Scientist: The target is a gamma-glutamylcyclotransferase family protein from Rhabditida, possibly just one domain of it: MENNIYVFVYGTLKKNEPNNHVISDTKTGCHEFISSAKTIPKYTLVVGTKFNIPFCLEIKNKGNQIVGEVYKIDSKKLEVLDELEGYPKFYTRKLIDVICEDGNILKAWIYLLPKYGDEFLKEVSEEMICYSSKGSHGREYVTRSQREERDRNYRLRENPLYYVGLGQDV

The starting nanobody, numbered sequentially along its chain, is: QVQLVESGGGLVQAGGSLRLSCAASGSINSDFAMGWYRQAPGKERELVAAIILASSDTYYADSVKGRFTISRDNAKNTVYLQMNSLKPEDTAVYYCAAKNLVKRRDYWGQGTQVTVSS

Co-folded model of the target and the binder:
Amino acid sequence: MENNIYVFVYGTLKKNEPNNHVISDTKTGCHEFISSAKTIPKYTLVVGTKFNIPFCLEIKNKGNQIVGEVYKIDSKKLEVLDELEGYPKFYTRKLIDVICEDGNILKAWIYLLPKYGDEFLKEVSEEMICYSSKGSHGREYVTRSQREERDRNYRLRENPLYYVGLGQDV
Amino acid sequence: QVQLVESGGGLVQAGGSLRLSCAASGSINSDFAMGWYRQAPGKERELVAAIILASSDTYYADSVKGRFTISRDNAKNTVYLQMNSLKPEDTAVYYCAAKNLVKRRDYWGQGTQVTVSS
Repeated sequence: MENNIYVFVYGTLKKNEPNNHVISDTKTGCHEFISSAKTIPKYTLVVGTKFNIPFCLEIKNKGNQIVGEVYKIDSKKLEVLDELEGYPKFYTRKLIDVICEDGNILKAWIYLLPKYGDEFLKEVSEEMICYSSKGSHGREYVTRSQREERDRNYRLRENPLYYVGLGQDV
Repeated sequence: QVQLVESGGGLVQAGGSLRLSCAASGSINSDFAMGWYRQAPGKERELVAAIILASSDTYYADSVKGRFTISRDNAKNTVYLQMNSLKPEDTAVYYCAAKNLVKRRDYWGQGTQVTVSS
């Protein structure tokens, strides 16, 4: 096989998190759980917005190696994830080195929030190394179905205080 | 064509220090990660520390954080593992590895024994 596509997920797409079904849905492509893993590069992982969405931020000379999961996926699933994340308009993705539980090092895609303002940075949770929707940060993820109707249509580019897209599931 | 030669292993008392060296010959470039794995009797080989040559980013297993430091000498294609505050649990054969992350090829040294006595 020459189409080994790996994705590193750190937020709601993880096993036992609210959006895992997006990656596991066999109608929208193939997936295989490979391992729990850590990023070798450092990121600032926070929860932000009124929907308590987890984000990895790339802040020079800051951050931690993030705990998450690696999945092997096909190109169809990658397209599904790109659509979900609003790539390339809202999120970017980067091919990075991750370390698996068995010591293997893989290149895997990670979705990163490329643009944010100072007001967003003041609003976010404390940094964390490993995300859980019900974690100690006290900011449980608000699923799209739980959002009020007016909030479902909220668009990032129409509100400069929210550079993070409404309804994006990471 | 990558060959790896480890040196610096030996017997040391608990609390002591050792420095392992791994000299690489052949086609080493920025596509590689280099690092140290160890295997104790009856256990699986585990990653101890790694360095990504392109970025100099490092990784450490939780059991060695704060005690071990991986470093490299760019001029000599040599990677070092400084092991401080050694414990009997660190006793193992330590293997140097060079992993081409682009071509997905791994190269291994022959291993060097580290024995930490009480």

Colleague: Nothing here is measured; every structure and every change in binding is a computed prediction.

Scientist: Following p.Asp57Ala in the binder, how does binding compare with the starting design?

Colleague: It is predicted to be far worse, and the mutant has no reliable docked position. Asp57, in CDR2, only grazes the target's Ile40 and Pro41, so its contacts don't explain such a loss. The starting sequence remains the working design.

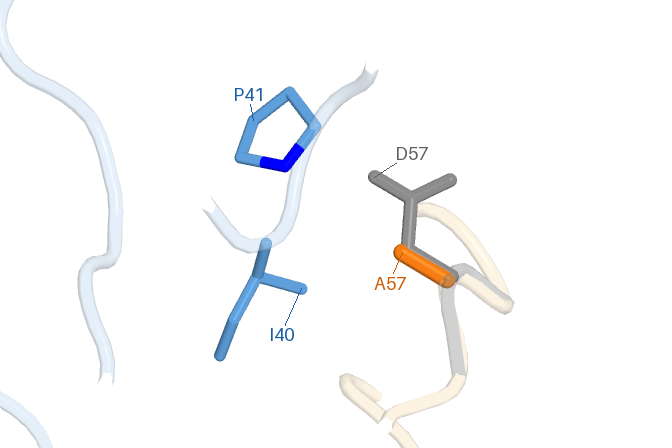
The p.Asp57Ala mutant laid onto the earlier pose near target Ile40 and Pro41, with the old side chain gray, the new one orange and target residues blue. The close-ups each come from a single predicted structure, whose polar contacts are dashed; the text follows the consensus of the predictions, so the two can differ.

Scientist: Is p.Ala33Val an upgrade or a downgrade?

Colleague: A large predicted downgrade, so it is dropped. Ala33, in CDR1, lies at the edge of contact with target Ile105, and with valine the complex becomes uncertain. There may be no room for a branched side chain here.

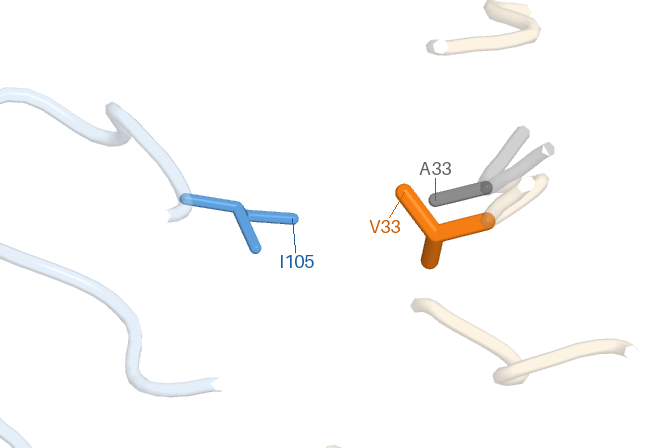
The p.Ala33Val mutation beside target Ile105.

Scientist: With p.Tyr59Phe and p.Arg104Gln together, does the binder still hold on as well?

Colleague: Yes, and far better in the prediction, so this becomes the working design. In CDR2, Tyr59 rests against target Ile99, while phenylalanine reaches both Ile99 and Lys38. In CDR3, Arg104 brushes target Leu106, and glutamine lightly meets Asn104 and Ile105 too. The binder's Lys99 also gains a hydrogen bond to target Asn104. Shedding a hydroxyl and a positive charge may suit this largely hydrophobic surface, but neither mutation can be credited alone.

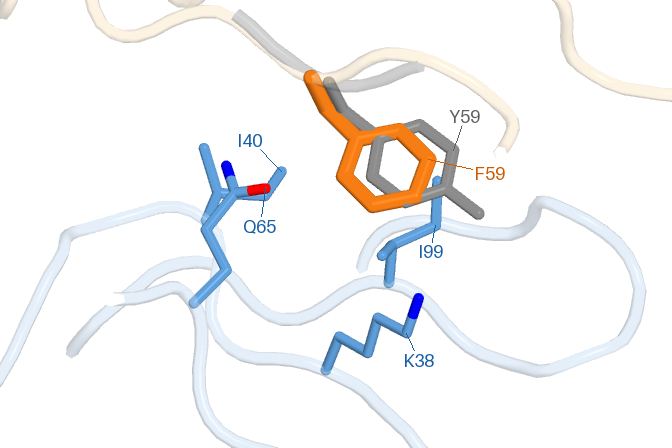
The p.Tyr59Phe mutation among target Lys38, Ile40, Gln65 and Ile99.

Scientist: Should I prioritize p.Ile52Tyr when choosing which binders to make?

Colleague: No, predicted binding falls sharply. Ile52, in CDR2, sits against target Ile40 and Asp97, whereas the tyrosine mutant finds no convincing fit. The aromatic ring is probably too large for that space, so isoleucine stays.

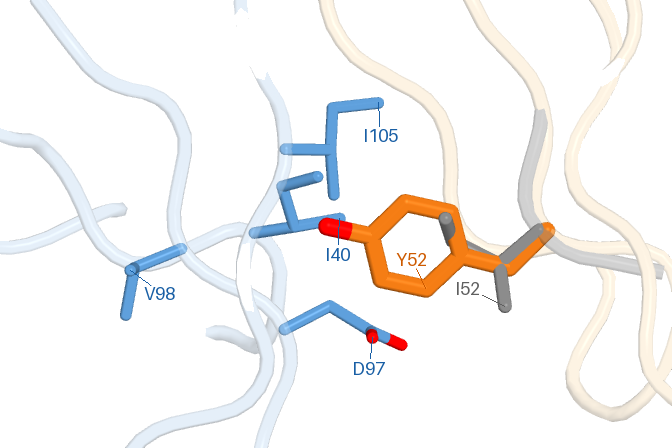
The p.Ile52Tyr mutant laid onto the earlier pose, with target Ile40, Asp97, Val98 and Ile105.

Scientist: With p.Leu101Ile, is binding tightened or loosened?

Colleague: Tightened, by the look of the model, and the mutation joins the working design. Leu101, in CDR3, leans on target Ile105 alone, while isoleucine covers Ile105, Leu106 and Lys107. The two side chains are the same size, so branching nearer the backbone seems to match this target strand better.

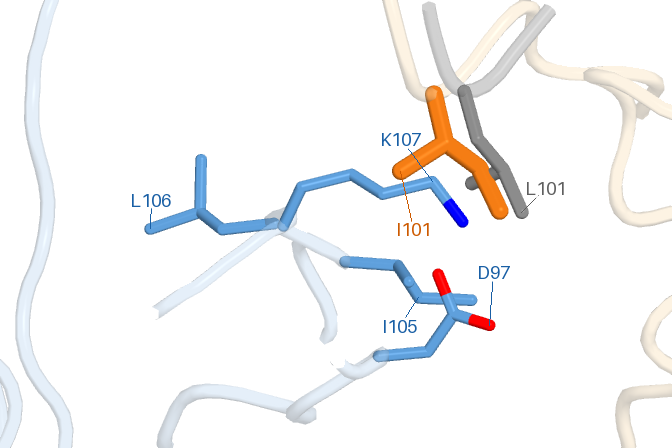
The p.Leu101Ile mutation with target Asp97, Ile105, Leu106 and Lys107.

Scientist: How does a mutant with p.Ala50Tyr and p.Asp57Leu compare with the working design?

Colleague: It is expected to bind far worse, with no dependable arrangement on the target, and both mutations are discarded. Ala50, in CDR2, just reaches target Ile105, and Asp57 skims Ile40 and Pro41. Tyrosine could crowd the interface, but replacing Asp57 with alanine is already damaging, so either mutation could be responsible.

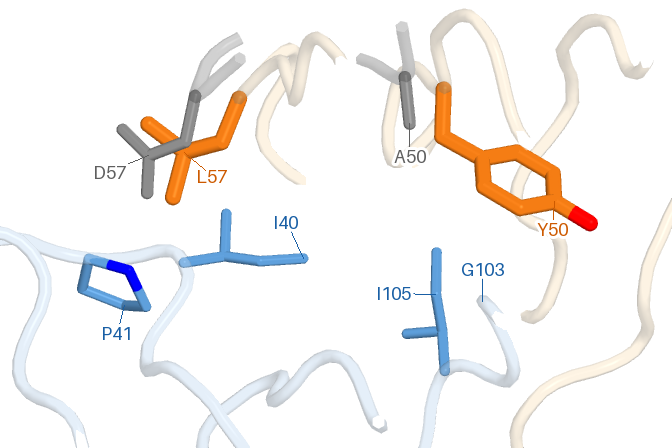
The p.Ala50Tyr and p.Asp57Leu mutations with target Ile40, Pro41, Gly103 and Ile105.

Scientist: And p.Ala50Val by itself: upgrade or downgrade?

Colleague: An upgrade in predicted binding, which the working design adopts. Valine turns alanine's faint touch on target Ile105 into real packing, plausibly filling a small hydrophobic gap. The binder's Phe59 also gains target Ile40 and Gln65, and its Lys65 no longer sits near the like charge of target Lys38. In exchange, binder Leu47 loses target Gly103, and binder Lys99 loses its hydrogen bond to target Asn104.

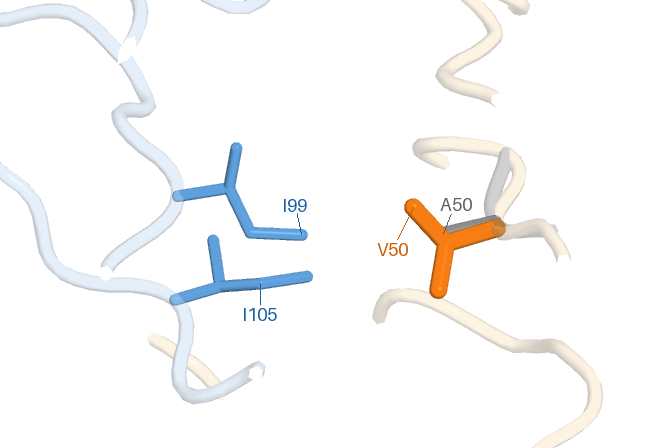
The p.Ala50Val mutation with target Ile99 and Ile105.

Scientist: Does a mutant carrying p.Phe59Leu and p.Asp106Glu hold on as well as before?

Colleague: No, it is modelled to hold less well, so neither is kept. Leucine meets the same target residues as phenylalanine, and Glu106, in CDR3, grazes target Asn104 just as aspartate does. Elsewhere, binder Val50 loses target Ile105, and binder Gln104 loses its packing on target Leu106 and a hydrogen bond to Asn104. Binder Lys99 gains hydrogen bonds to target Asn104 and the Ile105 backbone, apparently without compensating. The two mutations' effects can't be separated.

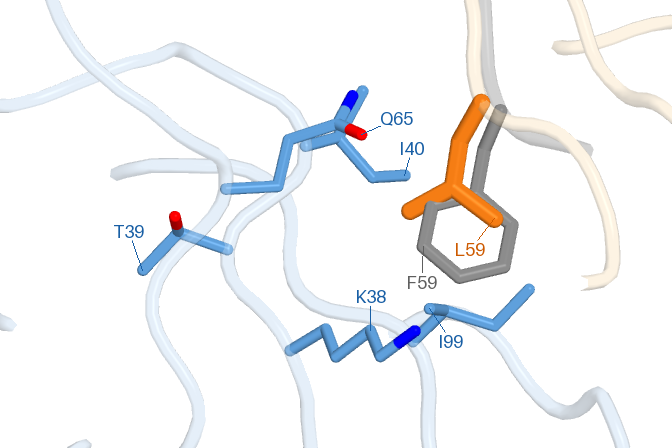
The p.Phe59Leu mutation with target Lys38, Thr39, Ile40, Gln65 and Ile99.

Scientist: Should I prioritize p.Ala33Gly with p.Thr58Val?

Colleague: There's no particular reason to; predicted binding is about the same, and the working design stands. Glycine gives up alanine's marginal contact with target Ile105. Position 58, in CDR2, hydrogen-bonds to target Gln65 through its backbone, which valine does just as threonine does.

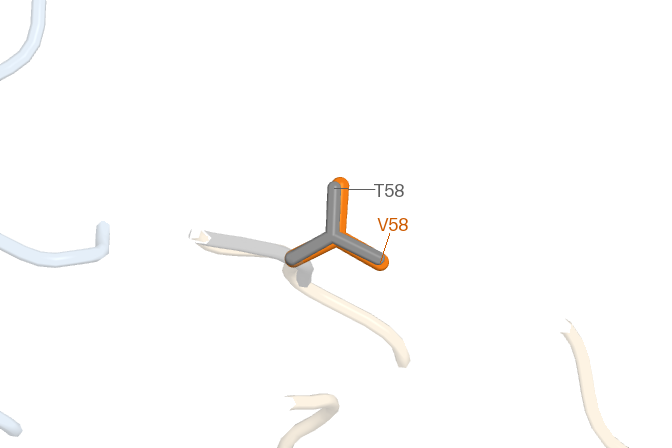
The p.Thr58Val mutation, with no target residue close enough to be drawn.

Scientist: Does p.Ile52Leu tighten or loosen binding?

Colleague: Seemingly neither, according to the prediction. In the working design, Ile52 lies against target Ile40, Asp97 and Ile105, and leucine keeps the first two. A similarly sized aliphatic side chain appears to be enough, but isoleucine is retained.

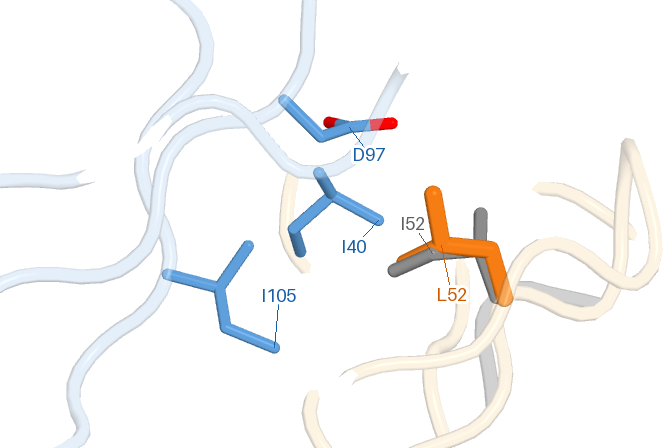
The p.Ile52Leu mutation with target Ile40, Asp97 and Ile105.

Scientist: Following p.Val50Gly, how does binding compare?

Colleague: It is computed to be far worse, with no trustworthy placement of the binder. Glycine removes the side chain that presses on target Ile105, probably leaving a cavity and perhaps loosening the binder's backbone. Valine stays.

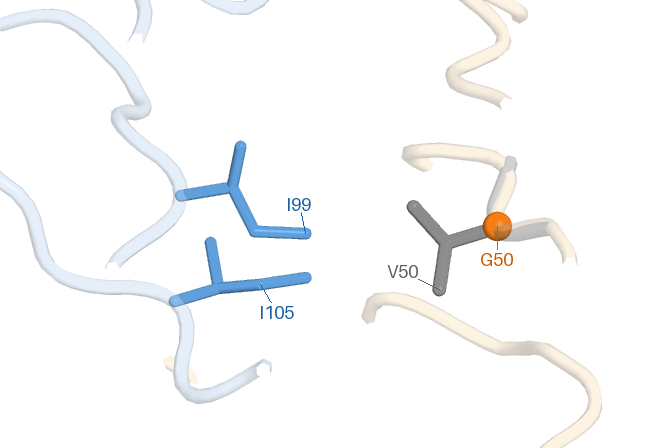
The p.Val50Gly mutant laid onto the earlier pose, with target Ile99 and Ile105.

Scientist: Is p.Ala33Phe with p.Ile101Leu an upgrade or a downgrade?

Colleague: A steep downgrade in the model, which gives no clear binding position, so the pair is set aside. Ala33 only skims target Ile105, while Ile101 spans Ile105, Leu106 and Lys107. Earlier designs dock with Leu101, and even valine disrupts position 33, so I suspect the bulky phenylalanine, though this mutant doesn't isolate it.

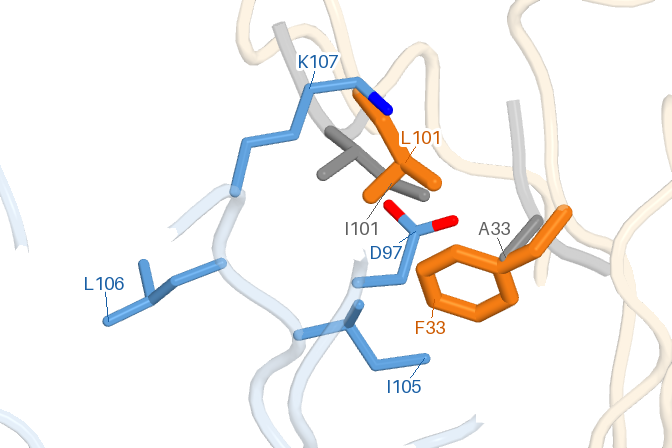
The p.Ile101Leu and p.Ala33Phe mutations with target Asp97, Ile105, Leu106 and Lys107.

Scientist: With p.Asp57Glu and p.Thr58Asp, does the binder still hold on as well?

Colleague: Yes, about as well in the prediction, so the working design is unchanged. Glutamate keeps the negative charge and settles against target Pro41, which aspartate hardly reaches. Asp58 preserves the backbone hydrogen bond to target Gln65, again suggesting that this side chain matters little.

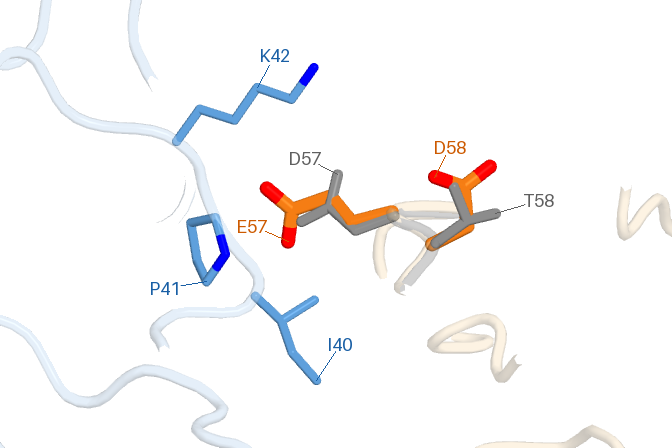
The p.Thr58Asp and p.Asp57Glu mutations with target Ile40, Pro41 and Lys42.

Scientist: Should p.Phe59Arg be a priority?

Colleague: No, expected binding drops a long way, and the docking becomes unreliable. Phe59 nestles among target Lys38, Ile40, Gln65 and Ile99. Arginine would put a positive charge beside a lysine and two isoleucines, probably a poor match, so phenylalanine remains.

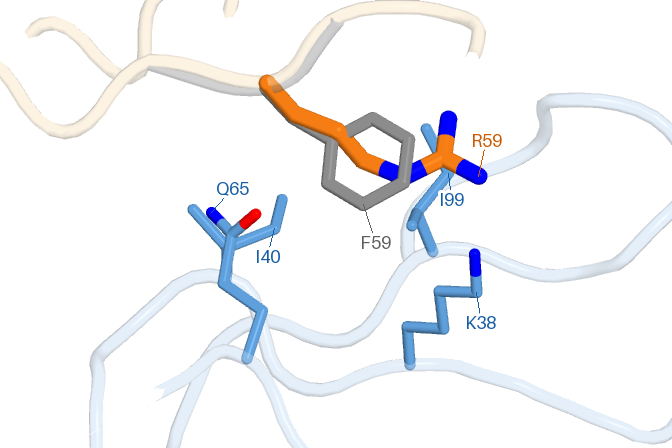
The p.Phe59Arg mutant laid onto the earlier pose, with target Lys38, Ile40, Gln65 and Ile99.

Scientist: With p.Lys99Thr, is binding tightened or loosened?

Colleague: Loosened, going by the prediction, so lysine is kept. The binder's Lys99, in CDR3, lightly touches target Gly103, Asn104 and Ile105, while the shorter threonine makes no lasting contact. Binder Val102 also loses its packing against target Lys107, so the lysine may help position the loop.

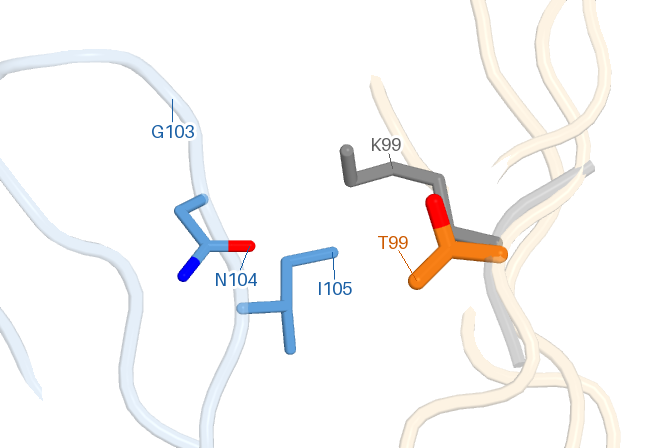
The p.Lys99Thr mutation with target Gly103, Asn104 and Ile105.

Scientist: How does p.Asp106His compare with the working design?

Colleague: It is predicted to bind worse and isn't carried forward. Both side chains merely brush target Asn104, so the effect looks indirect. The binder's Tyr37, Phe59 and Gln104 lose packing on target Gly103, Ile40 and Leu106, respectively. Binder Lys99 again gains hydrogen bonds to target Asn104 and the Ile105 backbone, so extra hydrogen bonds need not mean a better interface.

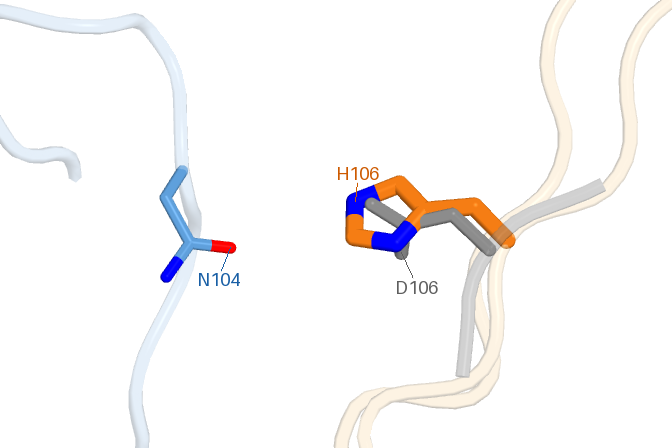
The p.Asp106His mutation beside target Asn104.

Scientist: Is p.Val50Leu with p.Ile52Gln an upgrade or a downgrade?

Colleague: A large computed downgrade, and neither is adopted. Leu50 still meets target Ile105, but Gln52 trades isoleucine's packing on target Ile40, Asp97 and Ile105 for a hydrogen bond to Asp97. Binder Ile101 picks up target Asp97, while Phe59 loses target Ile40 and Gln65, and binder Gln104 loses target Leu106. Lost hydrophobic packing is a plausible cause, though either mutation could drive it.

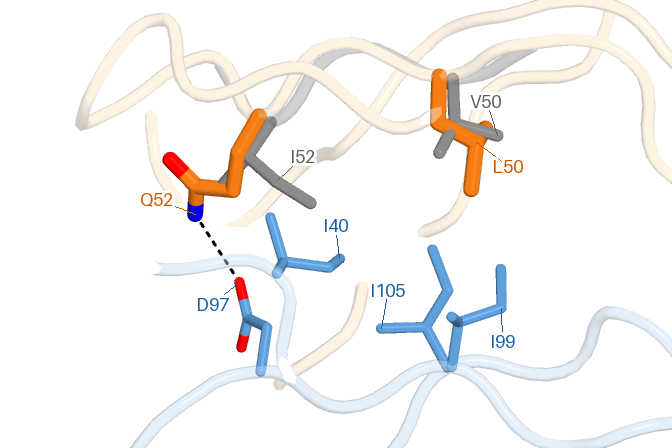
The p.Ile52Gln and p.Val50Leu mutations with target Ile40, Asp97, Ile99 and Ile105.

Scientist: Does the p.Asp57Lys mutant still hold on as well?

Colleague: No, it is predicted to hold less well, so aspartate stays. Lysine rests on target Pro41, which aspartate only grazes, so the contacts don't account for the decline. Taken with the alanine and glutamate mutants, this suggests that a negative charge helps here.

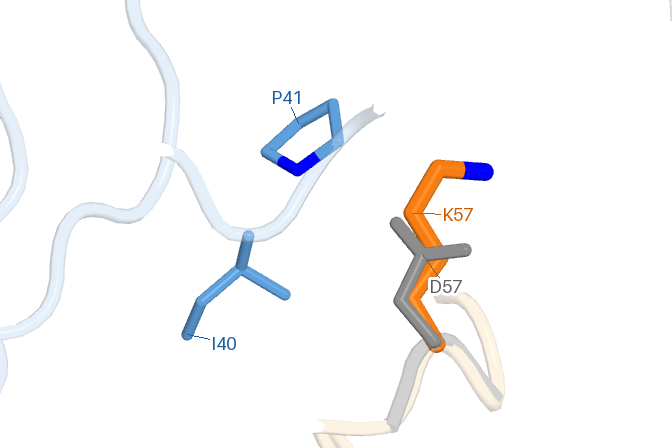
The p.Asp57Lys mutation with target Ile40 and Pro41.

Scientist: Which design comes out best overall?

Colleague: The working design with p.Ala50Val, p.Tyr59Phe, p.Leu101Ile and p.Arg104Gln. It has a confidently modelled interface and is predicted to bind far better than the start: QVQLVESGGGLVQAGGSLRLSCAASGSINSDFAMGWYRQAPGKERELVAVIILASSDTFYADSVKGRFTISRDNAKNTVYLQMNSLKPEDTAVYYCAAKNIVKQRDYWGQGTQVTVSS

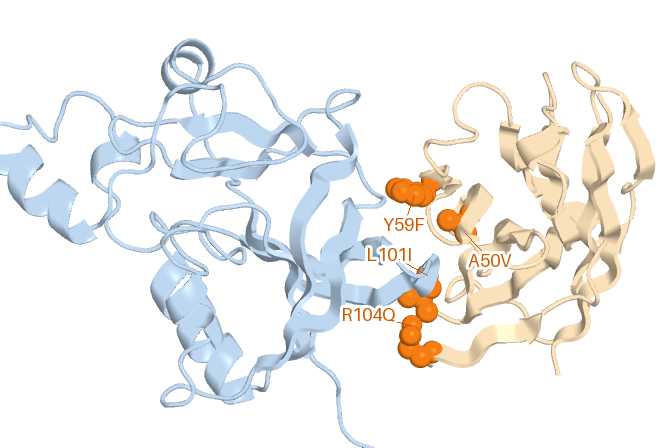
The whole final complex, with the target pale blue, the binder pale orange and the side chains that differ from the start as orange spheres.

Scientist: So what does this target want from a binder?

Colleague: The predictions favor closely fitted hydrophobic side chains around the target's Ile40, Ile99 and Ile105. On the binder, that means valine at 50, isoleucine or leucine at 52, phenylalanine at 59 and isoleucine at 101, with Leu47 on target Ile99 and Val102 on target Lys107.

Polar contacts complete the modelled interface. Binder Tyr37 hydrogen-bonds to the backbone of target Gly103, and Asp62 forms a salt bridge with target Lys38, though neither is varied here. Binder Gln104 bonds to target Asn104 and the Ile105 backbone. Position 58 reaches target Gln65 through its backbone and appears tolerant of different side chains.

The predictions also favor keeping the binder's Lys99, Asp106 and an acidic residue at 57, despite their light contacts. They argue against anything larger than alanine at 33, glycine at 50, tyrosine at 52, arginine at 59, and giving up packing for extra hydrogen bonds.